Biochemist: The target is the putative cysteine protease YraA, or possibly one domain of it: MKILMVLTSHDQLGNTGKLTGFWLEEFAAPYYVFKDAGAEITLASPKGGQPPIDPKSDEPANQTEAMARFKGDPAAQKELANTVMLSDVKADGFDTVFYPGGHGPMWDLVNDRNSIALIESFYNAGKPVAAVCHAPGVLRKVTYQGQPLVKGKRVTGFANSEEEAVHLTEVVPFLVEDELKRLGGHYEKAGDWADFTIVDGRLITGQNPASSTSAAKELLKLLNA

The starting binder is a nanobody: QVKLQQSGGGLVQPGGSLRLSCAASESLDISTAMGWYRQAPGNQRELVATINFFRRTKYADSVKGRFTISRDNAKNTVYLQMNNLEPGDTAVYYCNLEISLDGGETENYWGQGTQVTVSS

Predicted starting complex, target first:
């Protein structure tokens, strides 16, 4: 199995003066689910090199078992420091693509022409696409057969109530829940911070960081089917 | 400065239950973890349970399966539900708020303490 993981290159949390990036657990948990299944993993980002980690994701309060494993894994750290440029990646080389979230994707990946075209290439080739947390927002400009990809699909993503709970409703460029609904997606959610993943055919979406492991496991099920 | 207002506690028979509450005076964010520690006479303060903003929990082995920590972020409040209490649970229980700061440092705030006594 050849799995592509796409991470944000964006580190500015709007005009707040604070840093952002990808949420570390949403990389680490899926990475080891895939690695432990024997997958070959390629990491990409719009600018290549080291994608910015949201500093809050690595705070003492937010540590996880997968993150601890990552911190003891120099090989994985080296791979993350040397992501390939997204413009150099094509769907033909991979069986699927996984998008970790965090707030960073909301400013770069959602509008990145290479990301949009890449997702369309995966989906047109019948290959699964997965995204968690804010990353389902990367689907907002993706089309399939002349319509928004998410139209008529069961989907989830970072809920409006979750964005309000972290006090960023007025900072993000758009609300993931509202945007998926606006595009005709059948948005569903569980309670805030619950592990919740939706599989609708080849599209897998997870609500928040707690969904990282389950989203990765559901993706593997599709690949092994 | 954040203040922690504890409530609950008291005297209970072995096998009984108590619920502790602790409210923070300010809004909490994703950089916070809350928890409960306890101190019996003549002993060091020990961890009982912690919970982060996203409700990920950790428990001391001595209380697993009997105690449940939860938090209500809208009320800035953490709870400790204590079931099947044993005499060894007798202690002063302290609420803790840990705030992650820039540079990997932390700031800790403590409640005033609540006595829990399990009579035999």
């Amino acid at each position: 199995m050849k799995i592509l993981m796409v991470l944000t290159s964006h580190d500015q949390l709007g005009n707040t003066g604070k840093l952002t990036g990808f949420w570390l657990e949403e990389f680490a948990a899926p990475y080891y689910v895939f690695k432990d299944a024997g997958a070959e993993i390629t990491l990409a980002s719009p600018k290549g090199g080291q994608p910015p980690i949201d500093p809050k994701s690595d705070e003492p309060a937010n540590q996880t078992e997968a993150m601890a494993r990552f911190k003891g894994d120099p090989a994985a750290q080296k791979e993350l420091a040397n992501t390939v440029m997204l413009s150099d990646v094509k769907a033909d080389g991979f069986d699927t693509v996984f998008y970790p979230g965090g707030h960073g994707p909301m400013w770069d990946l959602v509008n990145d022409r290479n990301s949009i075209a890449l997702i369309e290439s995966f989906y047109n080739a019948g290959k699964p696409v997965a995204a968690v947390c804010h990353a389902p927002g990367v689907l907002r400009k993706v089309t399939y057969q002349g319509q928004p990809l998410v139209k008529g699909k069961r989907v989830t993503g970072f809920a409006n109530s979750e964005e309000e709970a972290v006090h960023l409703t007025e900072v993000v460029p758009f609300l993931v829940e509202d945007e998926l609904k606006r595009l005709g997606g059948h948005y569903e959610k569980a309670g805030d911070w619950a592990d919740f993943t939706i599989v609708d055919g080849r599209l897998i979406t997870g609500q928040n960081p707690a969904s990282s492991t389950s989203a990765a496991k559901e993706l593997l099920k599709l690949l092994n089917a | 400065q954040v203040k922690l207002q504890q409530s609950g506690g008291g005297l209970v028979q072995p096998g009984g239950s108590l619920r502790l509450s602790c409210a923070a005076s300010e809004s909490l964010d994703i950089s916070t973890a809350m928890g409960w520690y306890r101190q019996a006479p003549g002993n060091q303060r020990e961890l009982v349970a912690t919970i982060n903003f996203f409700r990920r929990t950790k428990y001391a082995d001595s209380v697993k399966g009997r105690f449940t920590i939860s938090r209500d972020n809208a009320k800035n409040t953490v709870y400790l539900q204590m079931n099947n209490l044993e005499p060894g649970d007798t202690a002063v229980y302290y609420c803790n708020l840990e705030i992650s700061l820039d540079g990997g440092e932390t700031e800790n705030y403590w409640g005033q303490g609540t006595q829990v006594t399990v009579s035999s």

Where does it sit?

Structural biologist: On helices and loops that include the target's K56, E59 through T64, W23, A165, V166, D192 and W193. Numbering is sequential along each chain, without an antibody scheme. The structures and every effect on binding are computed, not measured.

Biochemist: In the binder's CDR2, N52 hydrogen-bonds to target N62 and the A61 backbone. Does N52→D favour or disfavour binding?

Structural biologist: It is predicted to disfavour binding. No reliable pose emerges, perhaps because aspartate lacks the amide's hydrogen-bond donor.

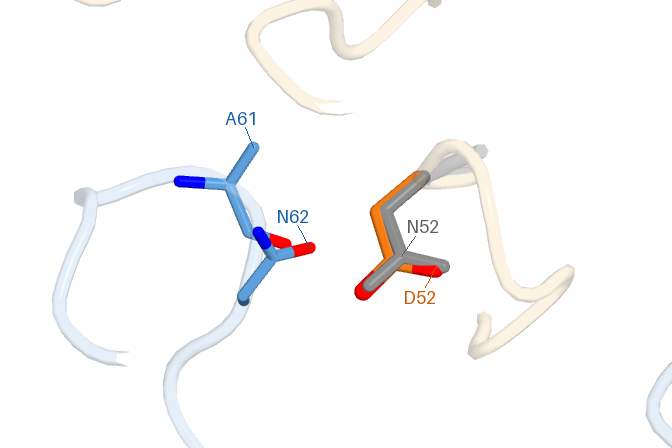
N52→D overlaid on the parent's pose, with the old side chain gray, the new one orange, and target A61 and N62 blue. The close-ups each come from a single predicted structure, whose polar contacts are dashed; some don't hold up in repeat predictions, and the text doesn't count them.

Biochemist: In CDR1, I30 lies against target K56 and V166, with a backbone hydrogen bond to N62. In CDR3, E98 grazes target P60. What should I expect from I30→V with E98→V?

Structural biologist: Expect diminished binding. The mutant cannot be placed with confidence, so contacts don't reveal which mutation matters.

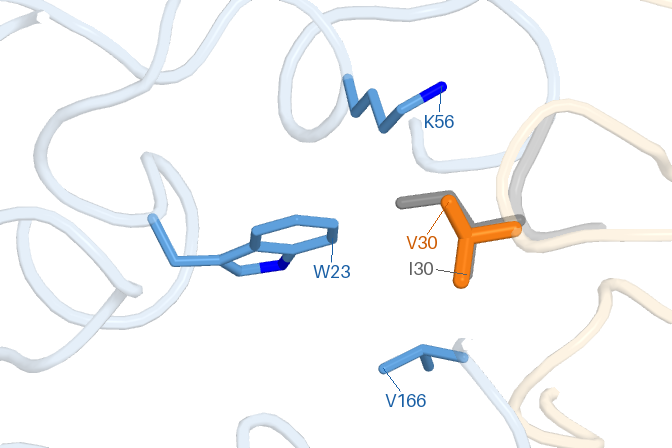
I30→V beside target W23, K56 and V166.

Biochemist: CDR2's R55 hydrogen-bonds to the backbone of target D192. Does the R55→L mutant bind less or more avidly?

Structural biologist: Far more avidly in the prediction, and it becomes the parent. Leucine rests on target W193, and binder S100 gains contact with target P60. Covering the indole probably pays better than an exposed hydrogen bond.

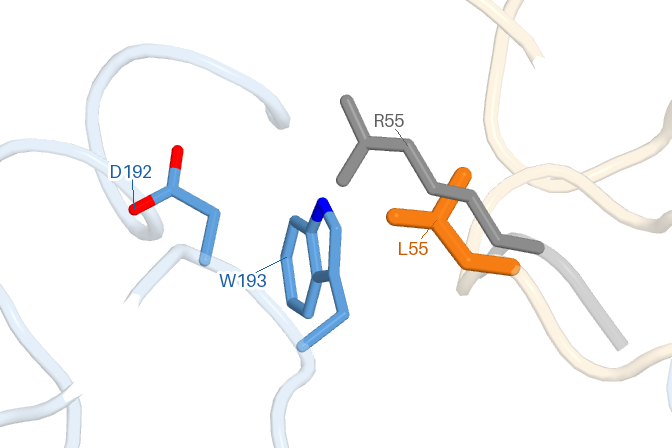
R55→L beside target D192 and W193.

Biochemist: Binder S31 hydrogen-bonds to target K56 and E59, E98 grazes P60, and CDR3's D102 has no stable partner. What's the verdict on S31→H, E98→M and D102→E?

Structural biologist: Favourable: predicted binding improves, and all three carry forward. H31 lies against both of serine's partners and bonds to E59, M98 covers target P60 and A61, and E102 stays free. Binder K58 also gains a hydrogen bond to the target's Q63 backbone. Fuller packing may explain it, though no mutation is isolated.

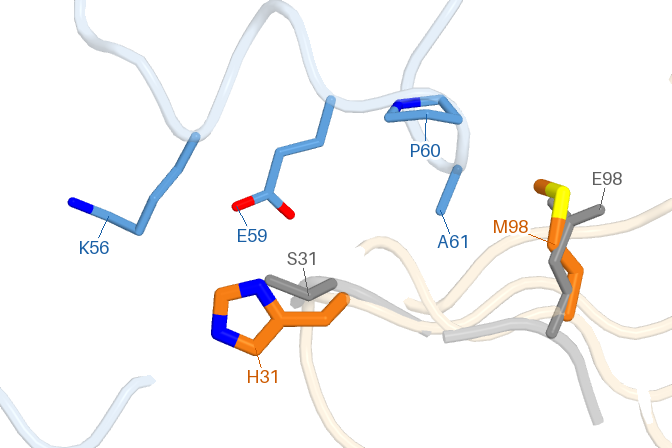
S31→H and E98→M with target K56, E59, P60 and A61.

Biochemist: H31 now has those contacts, while CDR3's S100 touches target E59 and P60 and hydrogen-bonds to the A61 backbone. Does H31→D with S100→R favour binding?

Structural biologist: It strongly disfavours predicted binding, leaving no dependable pose. Aspartate may repel E59, and arginine may be too bulky.

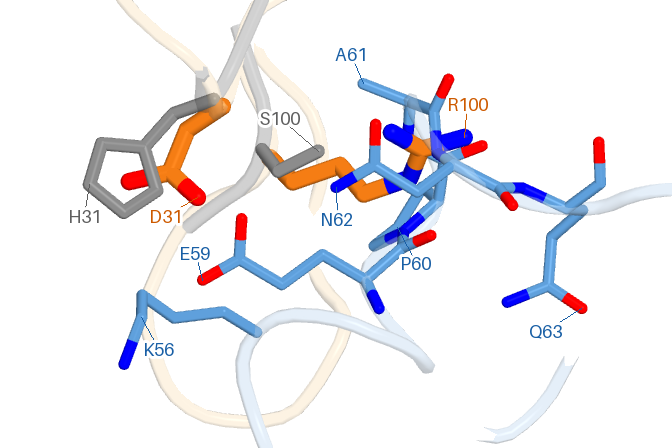
H31→D and S100→R overlaid on the parent's pose, near target K56 and E59 through Q63.

Biochemist: What is the expected effect of S100→M alone, replacing that serine beside target E59, P60 and A61?

Structural biologist: Binding is expected to fall sharply. Methionine touches all three, and binder N52 gains packing against A61, but serine's hydrogen bond is gone. Binder A33 loses A61, while M98 and T106 lose P60, suggesting that the longer chain displaces its neighbours.

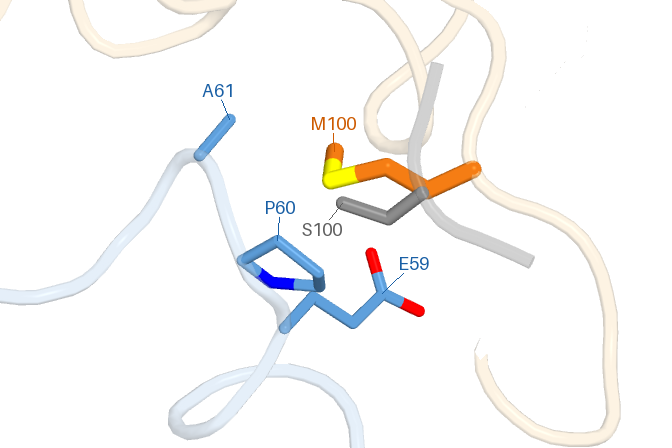
S100→M against target E59, P60 and A61.

Biochemist: In CDR2, F53 contacts target A165 and W193, and F54 contacts W23, N62 and W193. Is binding less or more avid with F53→L and F54→Y?

Structural biologist: Much less avid, as modelled, with no convincing pose. Either mutation could disturb the fit around the tryptophans.

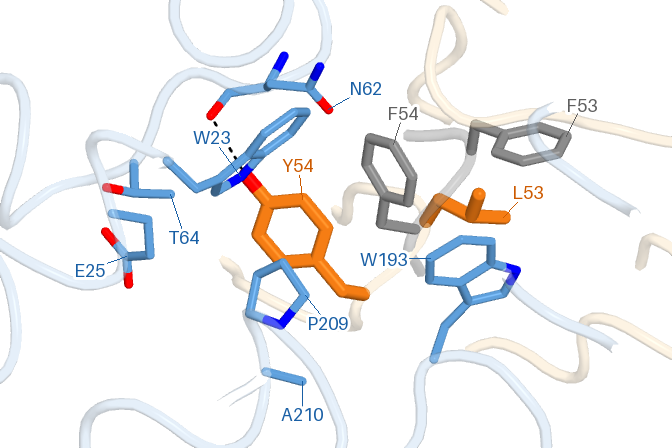
F53→L and F54→Y near target W23, E25, N62 and W193.

Biochemist: Binder N52 and S100 both hydrogen-bond to the target's A61 backbone. What's the verdict on N52→D with S100→T?

Structural biologist: Very unfavourable, with much weaker predicted binding and no trustworthy placement. N52→D already hurts an earlier parent by itself, so threonine's share is unclear.

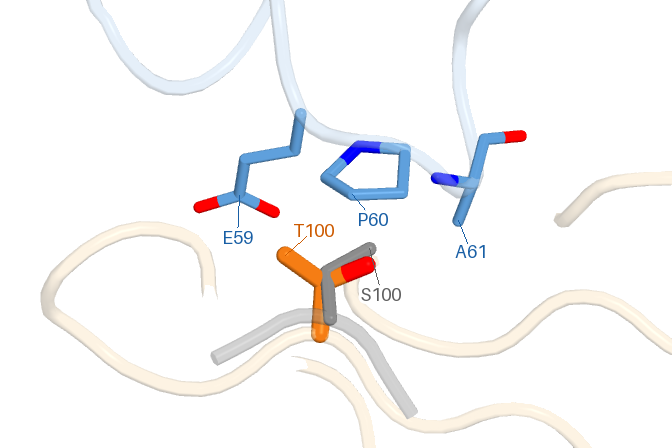
S100→T overlaid on the parent's pose, beside target E59, P60 and A61.

Biochemist: Binder L55 rests on target W193, R56 brushes P209 and A210, and S100 sits against E59 through A61. Do L55→Y, R56→Q and S100→N favour binding?

Structural biologist: They heavily disfavour it in the model. Q56 hydrogen-bonds to target E25 and touches T64, and N100 bonds to E59 and the A61 backbone. However, Y55 hardly reaches W193, binder H31 loses E59, and I30 loses K56. The new polar contacts apparently cannot repay those losses.

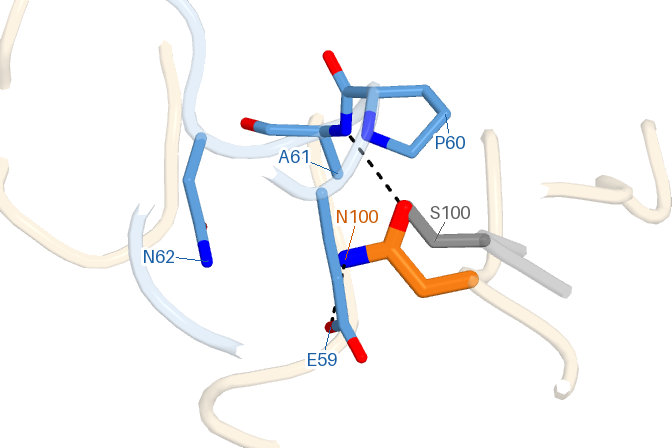
S100→N with target E59 through N62.

Biochemist: Binder I30 leans on target K56 and V166, and S100 bonds to A61. What do you expect from I30→R with S100→N?

Structural biologist: Greatly diminished binding is expected. The pose is uncertain. Arginine near K56 could be repelled, but the asparagine may contribute too.

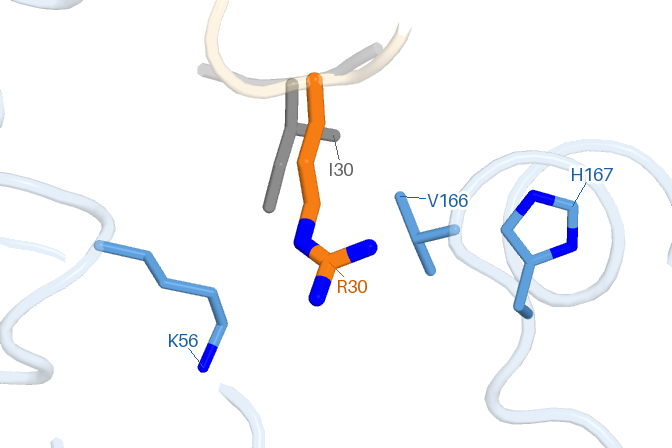
I30→R near target K56, V166 and H167.

Biochemist: Binder L55 covers target W193. In CDR3, I99 has no lasting contact and E105 skims target P60. How avidly does a mutant with L55→G, I99→V and E105→G bind?

Structural biologist: Far less avidly than the parent, by prediction. G55 leaves W193 and binder K58 loses its bond to Q63, while the two CDR3 positions remain peripheral. Losing leucine's packing is the likeliest cause, though it isn't isolated.

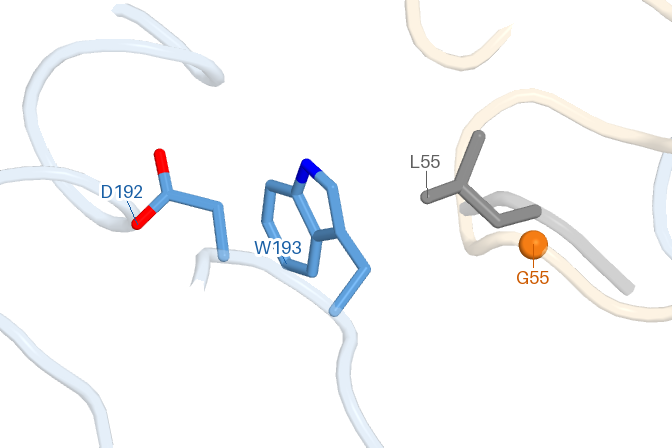
L55→G beside target D192 and W193.

Biochemist: And the verdict on S100→A, at the serine that bonds to the target's A61 backbone?

Structural biologist: Unfavourable, with weaker computed binding. Alanine still touches target E59 and P60 but lacks the hydrogen bond, so the hydroxyl seems to matter as well as small size.

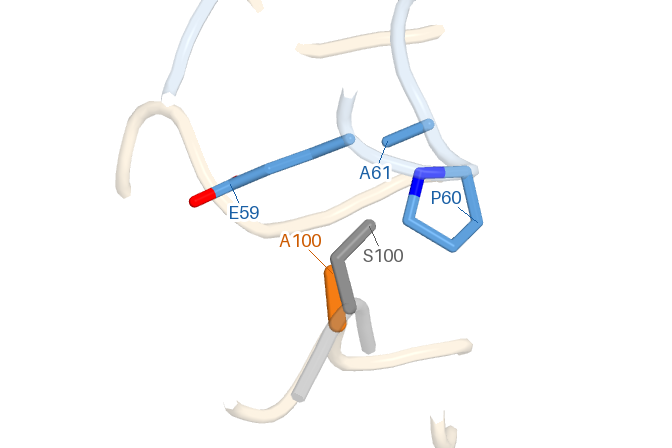
S100→A against target E59, P60 and A61.

Biochemist: Binder H31, K58 and S100 hydrogen-bond to target E59, Q63 and A61, respectively. Do H31→R, K58→Y and S100→D favour or disfavour binding?

Structural biologist: They are predicted to disfavour it greatly, and no pose is reliable. Three hydrogen-bonding residues change at once, and aspartate would bring negative charge near E59.

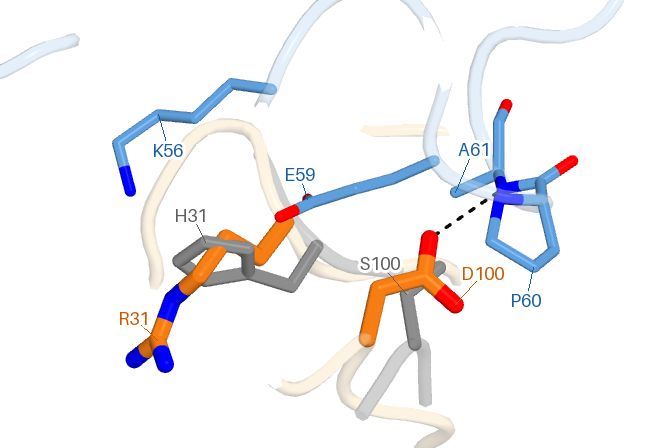
H31→R and S100→D with target K56, E59, P60 and A61.

Biochemist: CDR1's T32 just reaches target A61, and F54 sits among target W23, N62 and W193. What is expected of T32→S with F54→W?

Structural biologist: A large drop in predicted binding. S32 remains marginal. W54 contacts both target tryptophans plus F158 and P209, but binder N52 and K58 lose their hydrogen bonds. The larger ring may push CDR2 out of register.

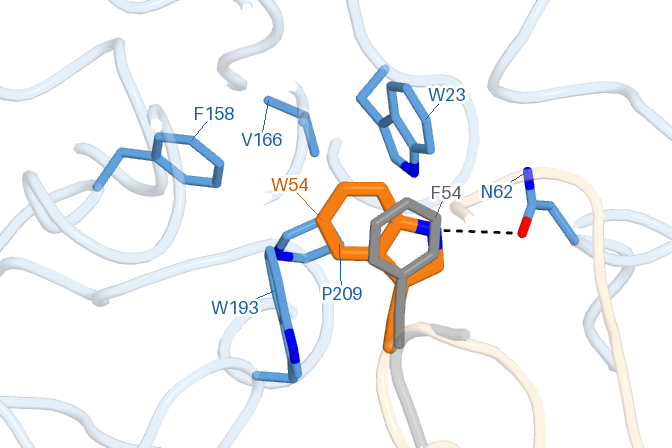
F54→W among target W23, F158, W193 and P209.

Biochemist: Binder T32 grazes target A61, N52 bonds to A61 and N62, and F53 meets A165 and W193. Is binding less or more avid with T32→N, N52→G and F53→L?

Structural biologist: Far less avid, as computed. Without a credible pose, I can only suspect the loss of both the amide and the aromatic ring.

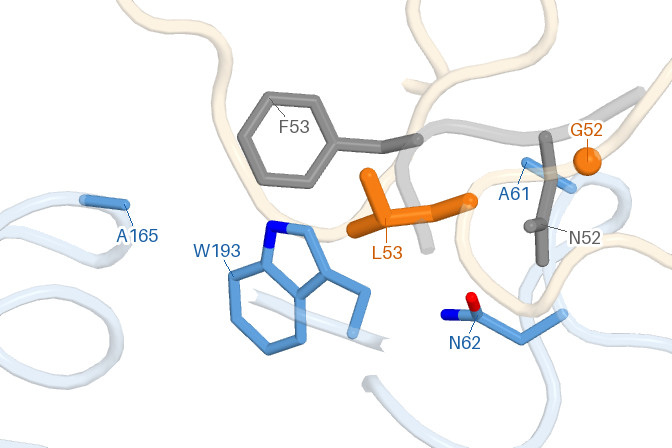
N52→G and F53→L with target A61, N62, A165 and W193.

Biochemist: Binder F54 contacts target W23, N62 and W193, while CDR2's T57 has no steady partner. What's the verdict on F54→M with T57→A?

Structural biologist: Favourable: predicted binding improves, and this becomes the parent. M54 keeps both tryptophans but leaves N62, A57 stays clear, and binder I30 shifts from target K56 and V166 onto W23. Flexible methionine may fit more easily, although alanine could also contribute.

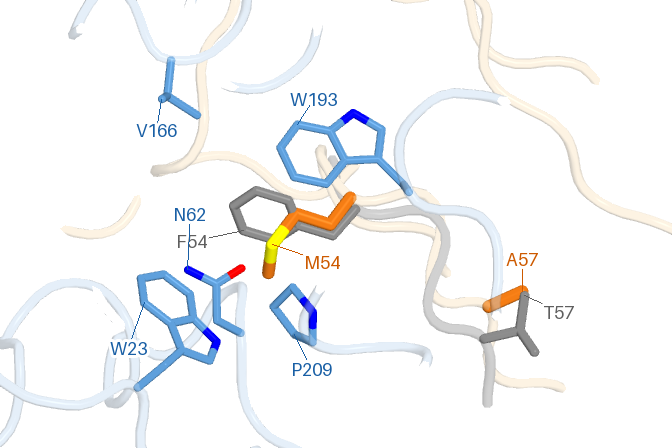
F54→M and T57→A near target W23, N62, V166 and W193.

Biochemist: Which design is best overall?

Structural biologist: The one carrying S31→H, F54→M, R55→L, T57→A, E98→M and D102→E. Its interface is confidently modelled, and its predicted binding is far better than at the start: QVKLQQSGGGLVQPGGSLRLSCAASESLDIHTAMGWYRQAPGNQRELVATINFMLRAKYADSVKGRFTISRDNAKNTVYLQMNNLEPGDTAVYYCNLMISLEGGETENYWGQGTQVTVSS

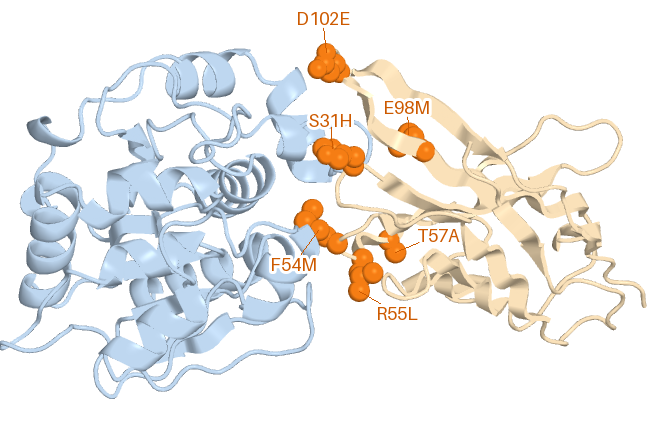
The final complex, with the target pale blue, the binder pale orange, and side chains that differ from the start as orange spheres.

Biochemist: So what does this target want from a binder?

Structural biologist: The predictions favour hydrophobic side chains around target W23 and W193, supplied by binder I30, F53, M54 and L55. The evidence is cleanest for leucine at 55.

Along target E59 through Q63, they favour well-placed hydrogen bonds, particularly from asparagine at binder position 52 and a small serine at 100, supported by H31 and K58. Binder A33, M98 and T106 cover target P60 and A61, and R56 forms a salt bridge with target E25.

They argue against aspartate at 52 and against losing the hydroxyl at 100, especially for something bulky. Tryptophan or tyrosine at 54, leucine at 53, glycine or tyrosine at 55, and charged replacements at 30 or 31 also look poor, though each appears only alongside other mutations.